The surface this binder covers is one face of a target helix, where a tryptophan and a valine sit among charged side chains, together with a neighboring stretch in which two phenylalanines flank a short loop. The target is the UPF0102 protein COT51_01725 from Katanobacteria, and the binder is a helical minibinder of 94 residues. All the structures and binding outcomes here are computed predictions, not measurements.

Target sequence: MFAGRNFIISATGLEKRRVKLTLESKFPNLNQNMATYSKTEVGRLGEEIALDFLIKKGYRFIEKNWRFKDFGEIDIVFVKGDKLIFAEVKTQIGSSYKEPEEAVDERKIRALSRTGWVYSETHPELPPSLRIDVVGIILNEDLSLSKINLFENVFEENG

Starting binder sequence: MSEKQKKEVDKLIRQVVKELLKEVEERSDEDEDLEELIEVVEELYEIKAEKVYEVLKKLGLPEKEIEKVLKKLRKKFDYIFDFIKEAKEDKEDQ

Modelled complex:
Amino acid sequence: MFAGRNFIISATGLEKRRVKLTLESKFPNLNQNMATYSKTEVGRLGEEIALDFLIKKGYRFIEKNWRFKDFGEIDIVFVKGDKLIFAEVKTQIGSSYKEPEEAVDERKIRALSRTGWVYSETHPELPPSLRIDVVGIILNEDLSLSKINLFENVFEENG
Amino acid sequence: MSEKQKKEVDKLIRQVVKELLKEVEERSDEDEDLEELIEVVEELYEIKAEKVYEVLKKLGLPEKEIEKVLKKLRKKFDYIFDFIKEAKEDKEDQ
């Protein structure tokens, strides 16, 4: 679990409405598939939510779902200021006694930091200072946004 | 070191790391044994480290400064090694 959980940023009611409108535009039949959702579908939806939310927070989108063969993967890559930011997105439907970001442990952060380092070494045009952010997303059963929390800088490495 | 020398050293290190990662990528085809990959990448690292030494010597860097650069390069190789090893361990924990 993240020590201290510094810089938690939660979505406002207006931001939730804007995310809903964006999702309805991109997924016009979203509410028609309410009976069951695959983990892949929920994950894709969460990534789109995180992407839209972070862009509106001033993050510059670079790419998503990057892989270095089967050695590692990065959900979303951003730049903000002089930081190259790797965002890990965790999405769940409904409440549980654990928040979705609690699934991102130190082992995952270390793995992502190494994969992010490889990304940085193969993209020398991007900022050399690395950062990992975590986005926790809870959706209601109708896939509307219930909660989104951004945890900035859970890992940082300066160039 | 001068600012120009620092830039040349950084470029040299980045070139070696890029070459090592390219080898990992090219040899990571589905049939490649990961242990064999590590051995090949380590052998390549040794060859490149020797070439870095010779280049830095020709540039006139003192041996103490060359040792610092080679330690930095070794650190990056260790990162590549850990990256490969951690990926293998994650697959086994599946």
């Amino acid at each position: 679990m993240f020590a201290g959980r510094n810089f938690i940023i939660s979505a406002t009611g207006l931001e939730k409405r804007r995310v809903k409108l964006t999702l309805e535009s991109k997924f016009p039949n979203l509410n028609q598939n309410m009976a069951t959702y695959s983990k892949t579908e929920v994950g894709r939806l969460g990534e789109e939510i995180a992407l839209d939310f972070l862009i509106k927070k001033g993050y510059r989108f670079i790419e998503k779902n990057w892989r270095f063969k089967d050695f590692g993967e990065i959900d979303i890559v951003f730049v903000k200021g002089d930081k190259l930011i790797f965002a890990e997105v965790k999405t769940q439907i409904g409440s549980s006694y654990k928040e979705p970001e609690e699934a991102v442990d130190e082992r995952k952060i270390r793995a992502l930091s190494r994969t992010g380092w490889v990304y940085s070494e193969t993209h020398p045009e991007l900022p050399p200072s690395l950062r990992i952010d975590v986005v926790g997303i809870i959706l209601n059963e109708d896939l509307s946004l219930s909660k989104i929390n951004l945890f900035e800088n859970v890992f940082e490495e300066n160039g | 070191m001068s600012e120009k020398q620092k830039k040349e050293v950084d470029k040299l290190i980045r070139q070696v790391v890029k070459e090592l990662l390219k080898e990992v990528e090219e040899r990571s085809d589905e049939d490649e044994d990961l242990e064999e990959l590590i051995e090949v990448v380590e052998e390549l690292y040794e060859i490149k480290a020797e070439k870095v030494y010779e280049v830095l010597k020709k540039l006139g860097l003192p041996e103490k400064e060359i040792e610092k650069v080679l330690k930095k390069l070794r650190k990056k190789f260790d990162y590549i090694f850990d990256f490969i090893k951690e990926a293998k361990e994650d697959k086994e924990d599946q």

The binder meets the target mainly through helices 1 and 3. Each mutant is built on the parent sequence, meaning the best design so far, and is compared with it. Edits are always in the binder.

## Mutant 1: E25L

E25, on binder helix 1, lies against the target's F68 and K69. When it comes to E25L, predicted binding gets much worse. No reliable complex emerges, so there are no leucine contacts to inspect. A plausible reading is that a spot beside the target's K69 suits a long side chain with a water-friendly tip, which leucine lacks. The edit is dropped.

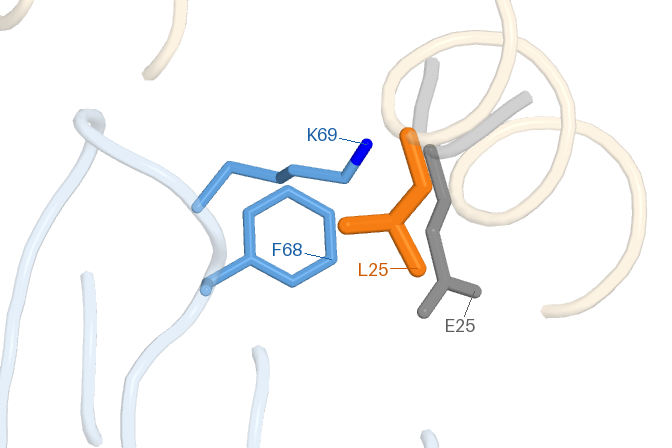
E25L beside target F68 and K69, with the old side chain in gray, the new one in orange and target residues in blue. Each close-up shows one of several predicted models, with close polar atoms joined by dashes; the discussion ignores those that don't recur across predictions.

## Mutant 2: K76F

K76, on binder helix 3, rests on the target's W117 and forms a salt bridge with its E121. Scoring K76F suggests far poorer binding, and the parent sequence stays. The binder can no longer be placed with confidence. Phenylalanine cannot pair with a carboxylate, and its rigid ring may also fit badly where a flexible lysine lay.

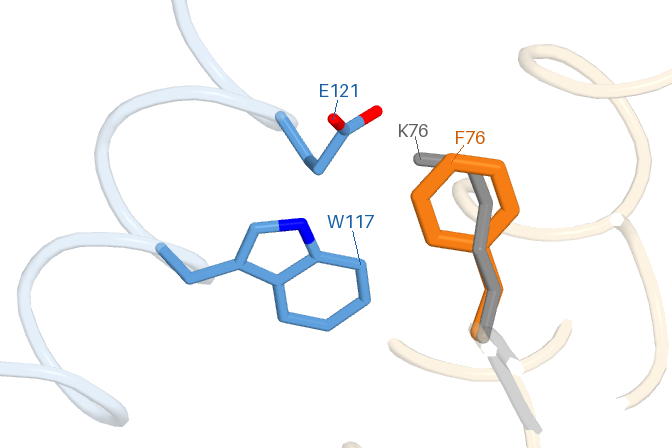
K76F with target W117 and E121.

## Mutant 3: L34P

L34 is on binder helix 2 and makes no consistent contact with the target. In the computational screen, L34P is predicted to leave binding about the same. The proline has no steady contact either, although elsewhere binder D93 now packs against its salt-bridge partner, target R107. Proline often disrupts helices, so this position is probably forgiving as well as away from the interface. With no clear gain, the edit is not kept.

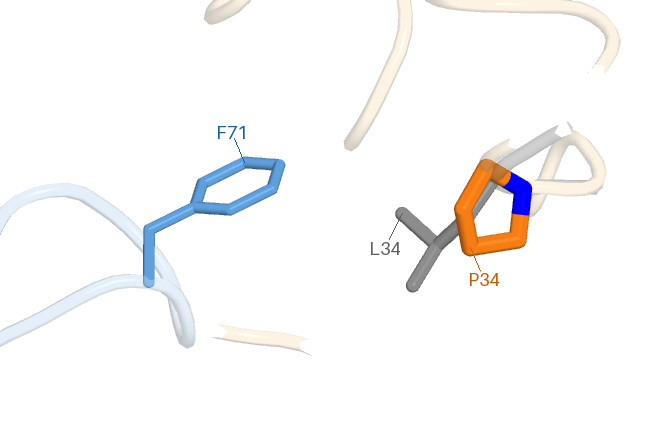
L34P, shown with target F71.

## Mutant 4: L21I/Y79W/I84V

Binder L21, on helix 1, touches target V118, while Y79 and I84, on helix 3, touch target W117 and F71 respectively. What is modeled here is L21I/Y79W/I84V, and it appears to impair binding severely. The prediction gives no trustworthy arrangement of the two chains. Each swap looks conservative, but together they reshape three hydrophobic contacts, and this mutant alone cannot say which matters. None is carried forward.

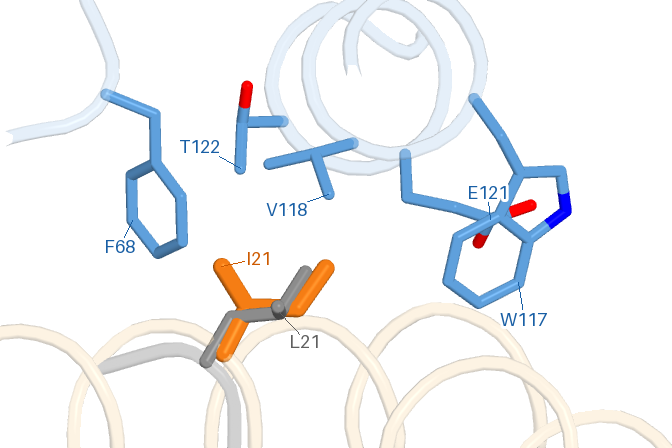
L21I among target F68, W117, V118, E121 and T122.

## Mutant 5: V24Q

V24, on binder helix 1, sits against the target's two phenylalanines, F68 and F71. It seems that V24Q, placed in the parent sequence, is highly unfavorable to predicted binding. The glutamine makes a backbone hydrogen bond to target K69, and binder L21 picks up target T122, but binder S28 loses its packing against target K69 and F71. The new hydrogen bond probably cannot pay for putting a longer, polar side chain against two aromatic rings. Valine stays.

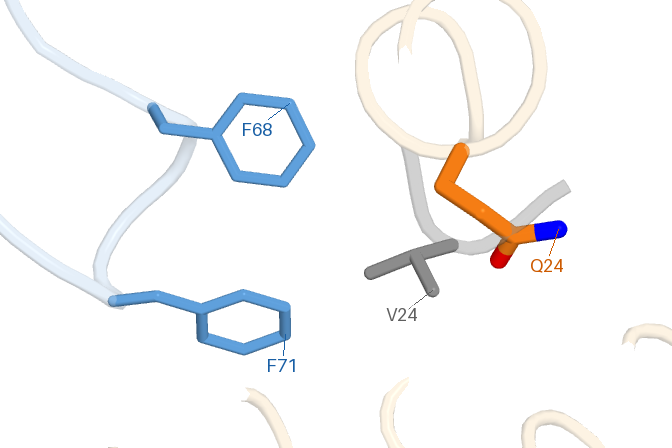
V24Q with target F68 and F71.

## Mutant 6: L21M/S28T/D29L

All three edits are on binder helix 1, where L21 contacts target V118, S28 contacts target K69 and F71, and D29 only grazes that same lysine. The L21M/S28T/D29L variant may well bind far less tightly than the parent sequence, going by the prediction, and is set aside. Without a dependable bound structure, the cause is open. The altered shape at 21, the extra methyl at 28 and the loss of a negative charge near a target lysine could each contribute.

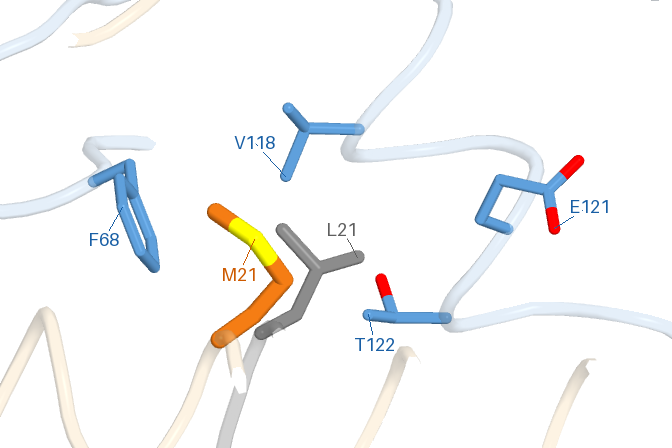
L21M with target F68, V118, E121 and T122.

## Mutant 7: K76I

This edit returns to binder K76, which touches target W117 and pairs with target E121. Now, when it comes to K76I, modeled binding gets worse. Isoleucine keeps the tryptophan contact, but the salt bridge is gone. Both isoleucine and phenylalanine remove the charge and both lose ground, which suggests that the ion pair matters. The steeper fall with phenylalanine may reflect its bulk. Lysine is retained.

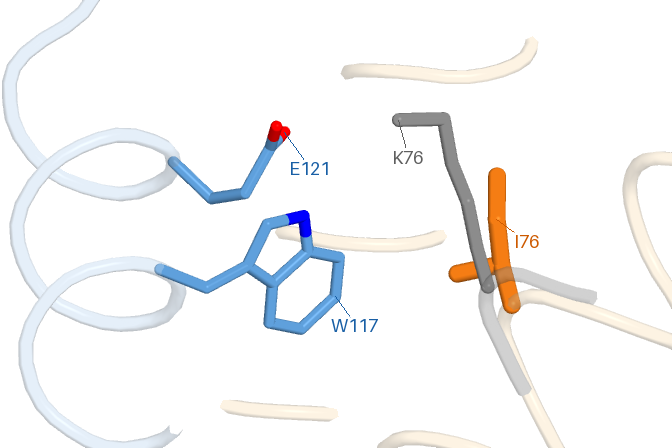
K76I with target W117 and E121.

## Mutant 8: A87L

A87, on binder helix 3, puts its methyl group against target F71. Scoring A87L suggests much poorer binding, so the parent sequence is unchanged. The mutant has no convincing docked position. Target F71 is already surrounded by binder V24, S28, L37, F83 and I84, so there is probably too little room for something as large as leucine.

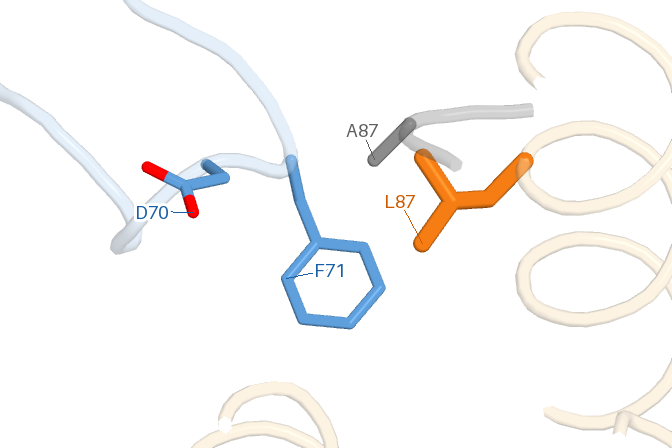
A87L with target D70 and F71.

## Mutant 9: L21V

Here binder L21, which leans on target V118, is edited by itself. In the computational screen, L21V is predicted to weaken binding greatly, and it is discarded. The complex is too uncertain to read contacts from. Valine is shorter than leucine and branches next to the backbone, so it may fail to reach the target helix, and it is also less comfortable in a helix of its own.

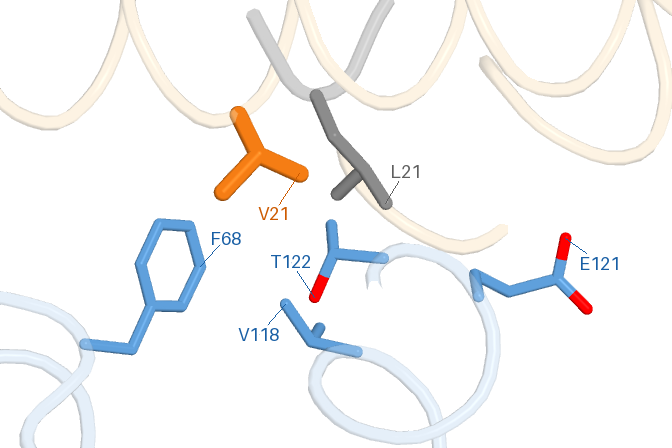
L21V with target F68, V118, E121 and T122.

## Mutant 10: E25K

Binder E25 lies along target F68 and K69, and this edit reverses its charge. What is modeled in this case is E25K, and it appears to leave binding essentially unaffected. The lysine touches the same two residues, so attraction to target K69 is unlikely to be the glutamate's main contribution. Read alongside E25L, this suggests that a long, flexible chain with a polar end suits the site, whichever charge it carries. The parent sequence keeps E25.

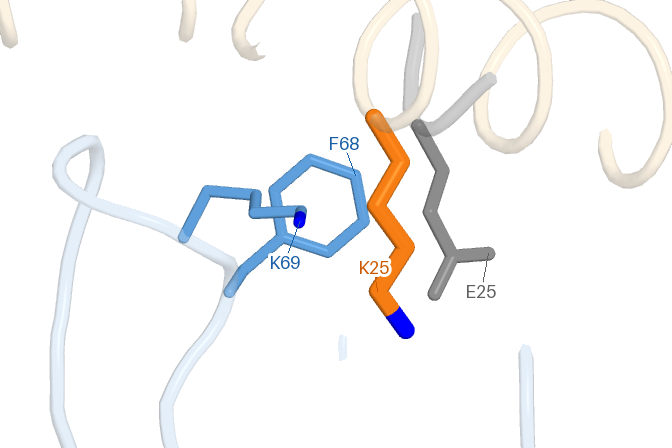
E25K with target F68 and K69.

## Mutant 11: L21I

Binder L21, the partner of target V118, now becomes its isomer with no accompanying edits. It seems that L21I, placed in the parent sequence, is strongly unfavorable to computed binding. No credible binding mode is found. Isoleucine matches leucine in size and greasiness, so shape is the likely issue: like valine, it branches at the beta carbon. This edit could by itself account for mutant 4, though that does not clear the other two edits there. Leucine stays.

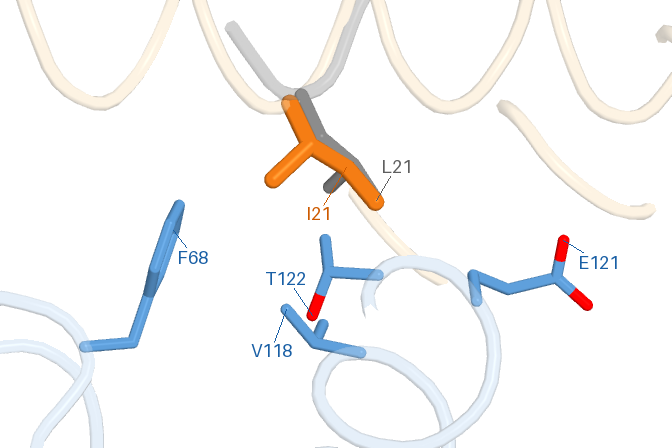
L21I with target F68, V118, E121 and T122.

## Mutant 12: D82Y

D82, on binder helix 3, touches target R114 without forming a salt bridge to it. Taken alone, the D82Y variant may well bind more tightly than the parent sequence, according to the prediction. The tyrosine also lies against R114. Elsewhere, binder D90 gains a salt bridge to that arginine, binder D93 packs against target R107, and binder F83 loses touch with target T115.

An aromatic ring offers arginine a broad surface to rest on, and it may hold R114 where D90 can reach it. That would explain how removing an acid next to a positive charge can help. D82Y joins the parent sequence.

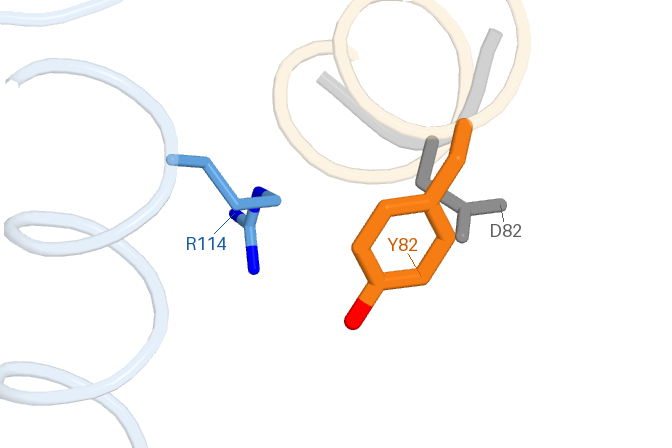
D82Y with target R114.

## Mutant 13: K18V/F83L/A87T

Binder K18, on helix 1, only brushes target E121. On binder helix 3, F83 contacts target F68, F71, R114 and V118, and A87 contacts target F71. When it comes to K18V/F83L/A87T, predicted binding gets better, and all three edits are carried forward with D82Y.

V18 stays at the margin, skimming target E121 and T122. L83 keeps target F71 and R114 but gives up F68 and V118, and T87 still meets F71. Meanwhile binder L21 gains target W117, and binder D90 gains target R107. A smaller residue at 83 may let the helices settle differently and accommodate threonine, a more modest enlargement at 87 than leucine was. The edits arrive together, however, so none can be given the credit.

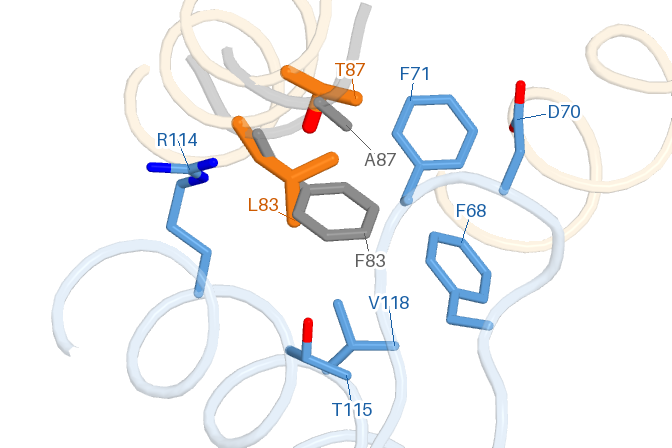
F83L and A87T with target F68, D70, F71, R114, T115 and V118.

## Mutant 14: V24L/E25F/D90S

On binder helix 1, V24 touches target F68 and F71, and E25 touches target F68 and K69. On helix 3, D90 lies against target R107 and pairs with target R114. Scoring V24L/E25F/D90S suggests far poorer binding, and the edits are dropped. The predicted complex is unreliable, so any explanation rests on chemistry. Leucine may crowd the aromatic pair, phenylalanine removes the polar tip at 25 as E25L did, and serine cannot make the salt bridge.

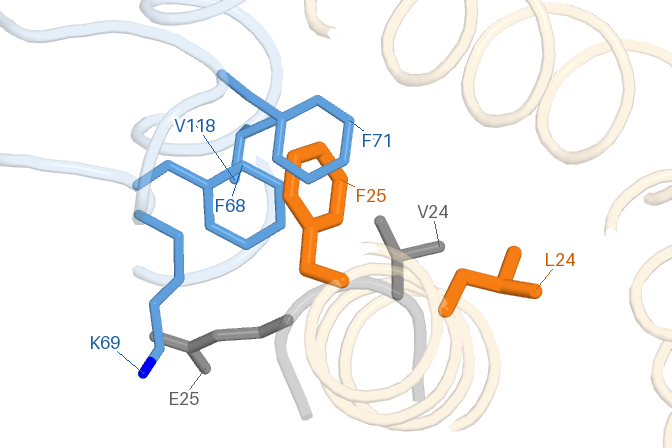
E25F and V24L laid onto the earlier design's pose, with target F68, K69, F71 and V118.

## Mutant 15: K76H/Y79V/L83E

These edits run along binder helix 3, where K76 pairs with target E121, Y79 rests on target R114 and W117, and L83 meets target F71 and R114. In the computational screen, K76H/Y79V/L83E is predicted to weaken binding sharply, so the parent sequence stands. No well-defined complex is available to separate the effects. Histidine is shorter than lysine and mostly neutral, valine cannot cover what a tyrosine ring does, and glutamate brings a charge next to target F71. Any of these could be costly.

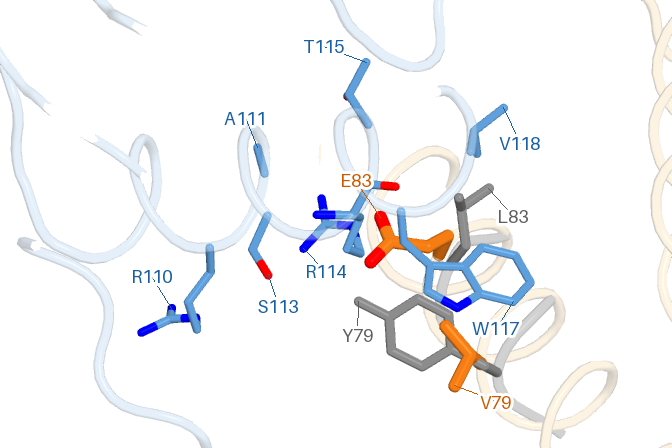
L83E and Y79V laid onto the earlier design's pose, with target residues including A111, R114, W117 and V118.

## The resulting design

The best design overall is mutant 13, which carries K18V/D82Y/F83L/A87T relative to the start. It is predicted to bind far better than the starting binder, and its interface is modeled with confidence.

Final binder sequence: MSEKQKKEVDKLIRQVVVELLKEVEERSDEDEDLEELIEVVEELYEIKAEKVYEVLKKLGLPEKEIEKVLKKLRKKFDYIFYLIKETKEDKEDQ

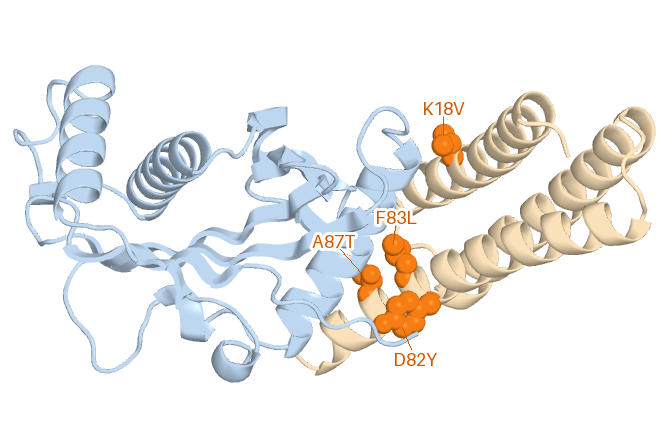
The whole final complex, with the target in pale blue, the binder in pale orange and the side chains that differ from the start as orange spheres.

## What this target wants from a binder

The predictions favor a closely fitted hydrophobic center over the target's F68, F71, W117 and V118. On the binder, that means leucine at 21 and a small nonpolar residue such as valine at 24, with Y79 and I80 covering the tryptophan, although neither of those two is tested alone. Leucine at 83 and threonine at 87 suit the region around target F71, at least in combination with V18.

Around that center, the predictions favor tyrosine at binder position 82 against target R114, lysine at 76 to pair with target E121, and a long, charged side chain of either sign at 25. The final model also has salt bridges from binder D29, D90 and K91 to target K69, R114 and D70 respectively, but their separate contributions are unknown.

The predictions argue against beta-branched residues at binder position 21, glutamine at 24, hydrophobic replacements at 25 or 76, and leucine's bulk at 87. On this surface, shape appears to count for more than added hydrophobicity, and even a swap as mild as leucine to isoleucine can carry a large predicted cost.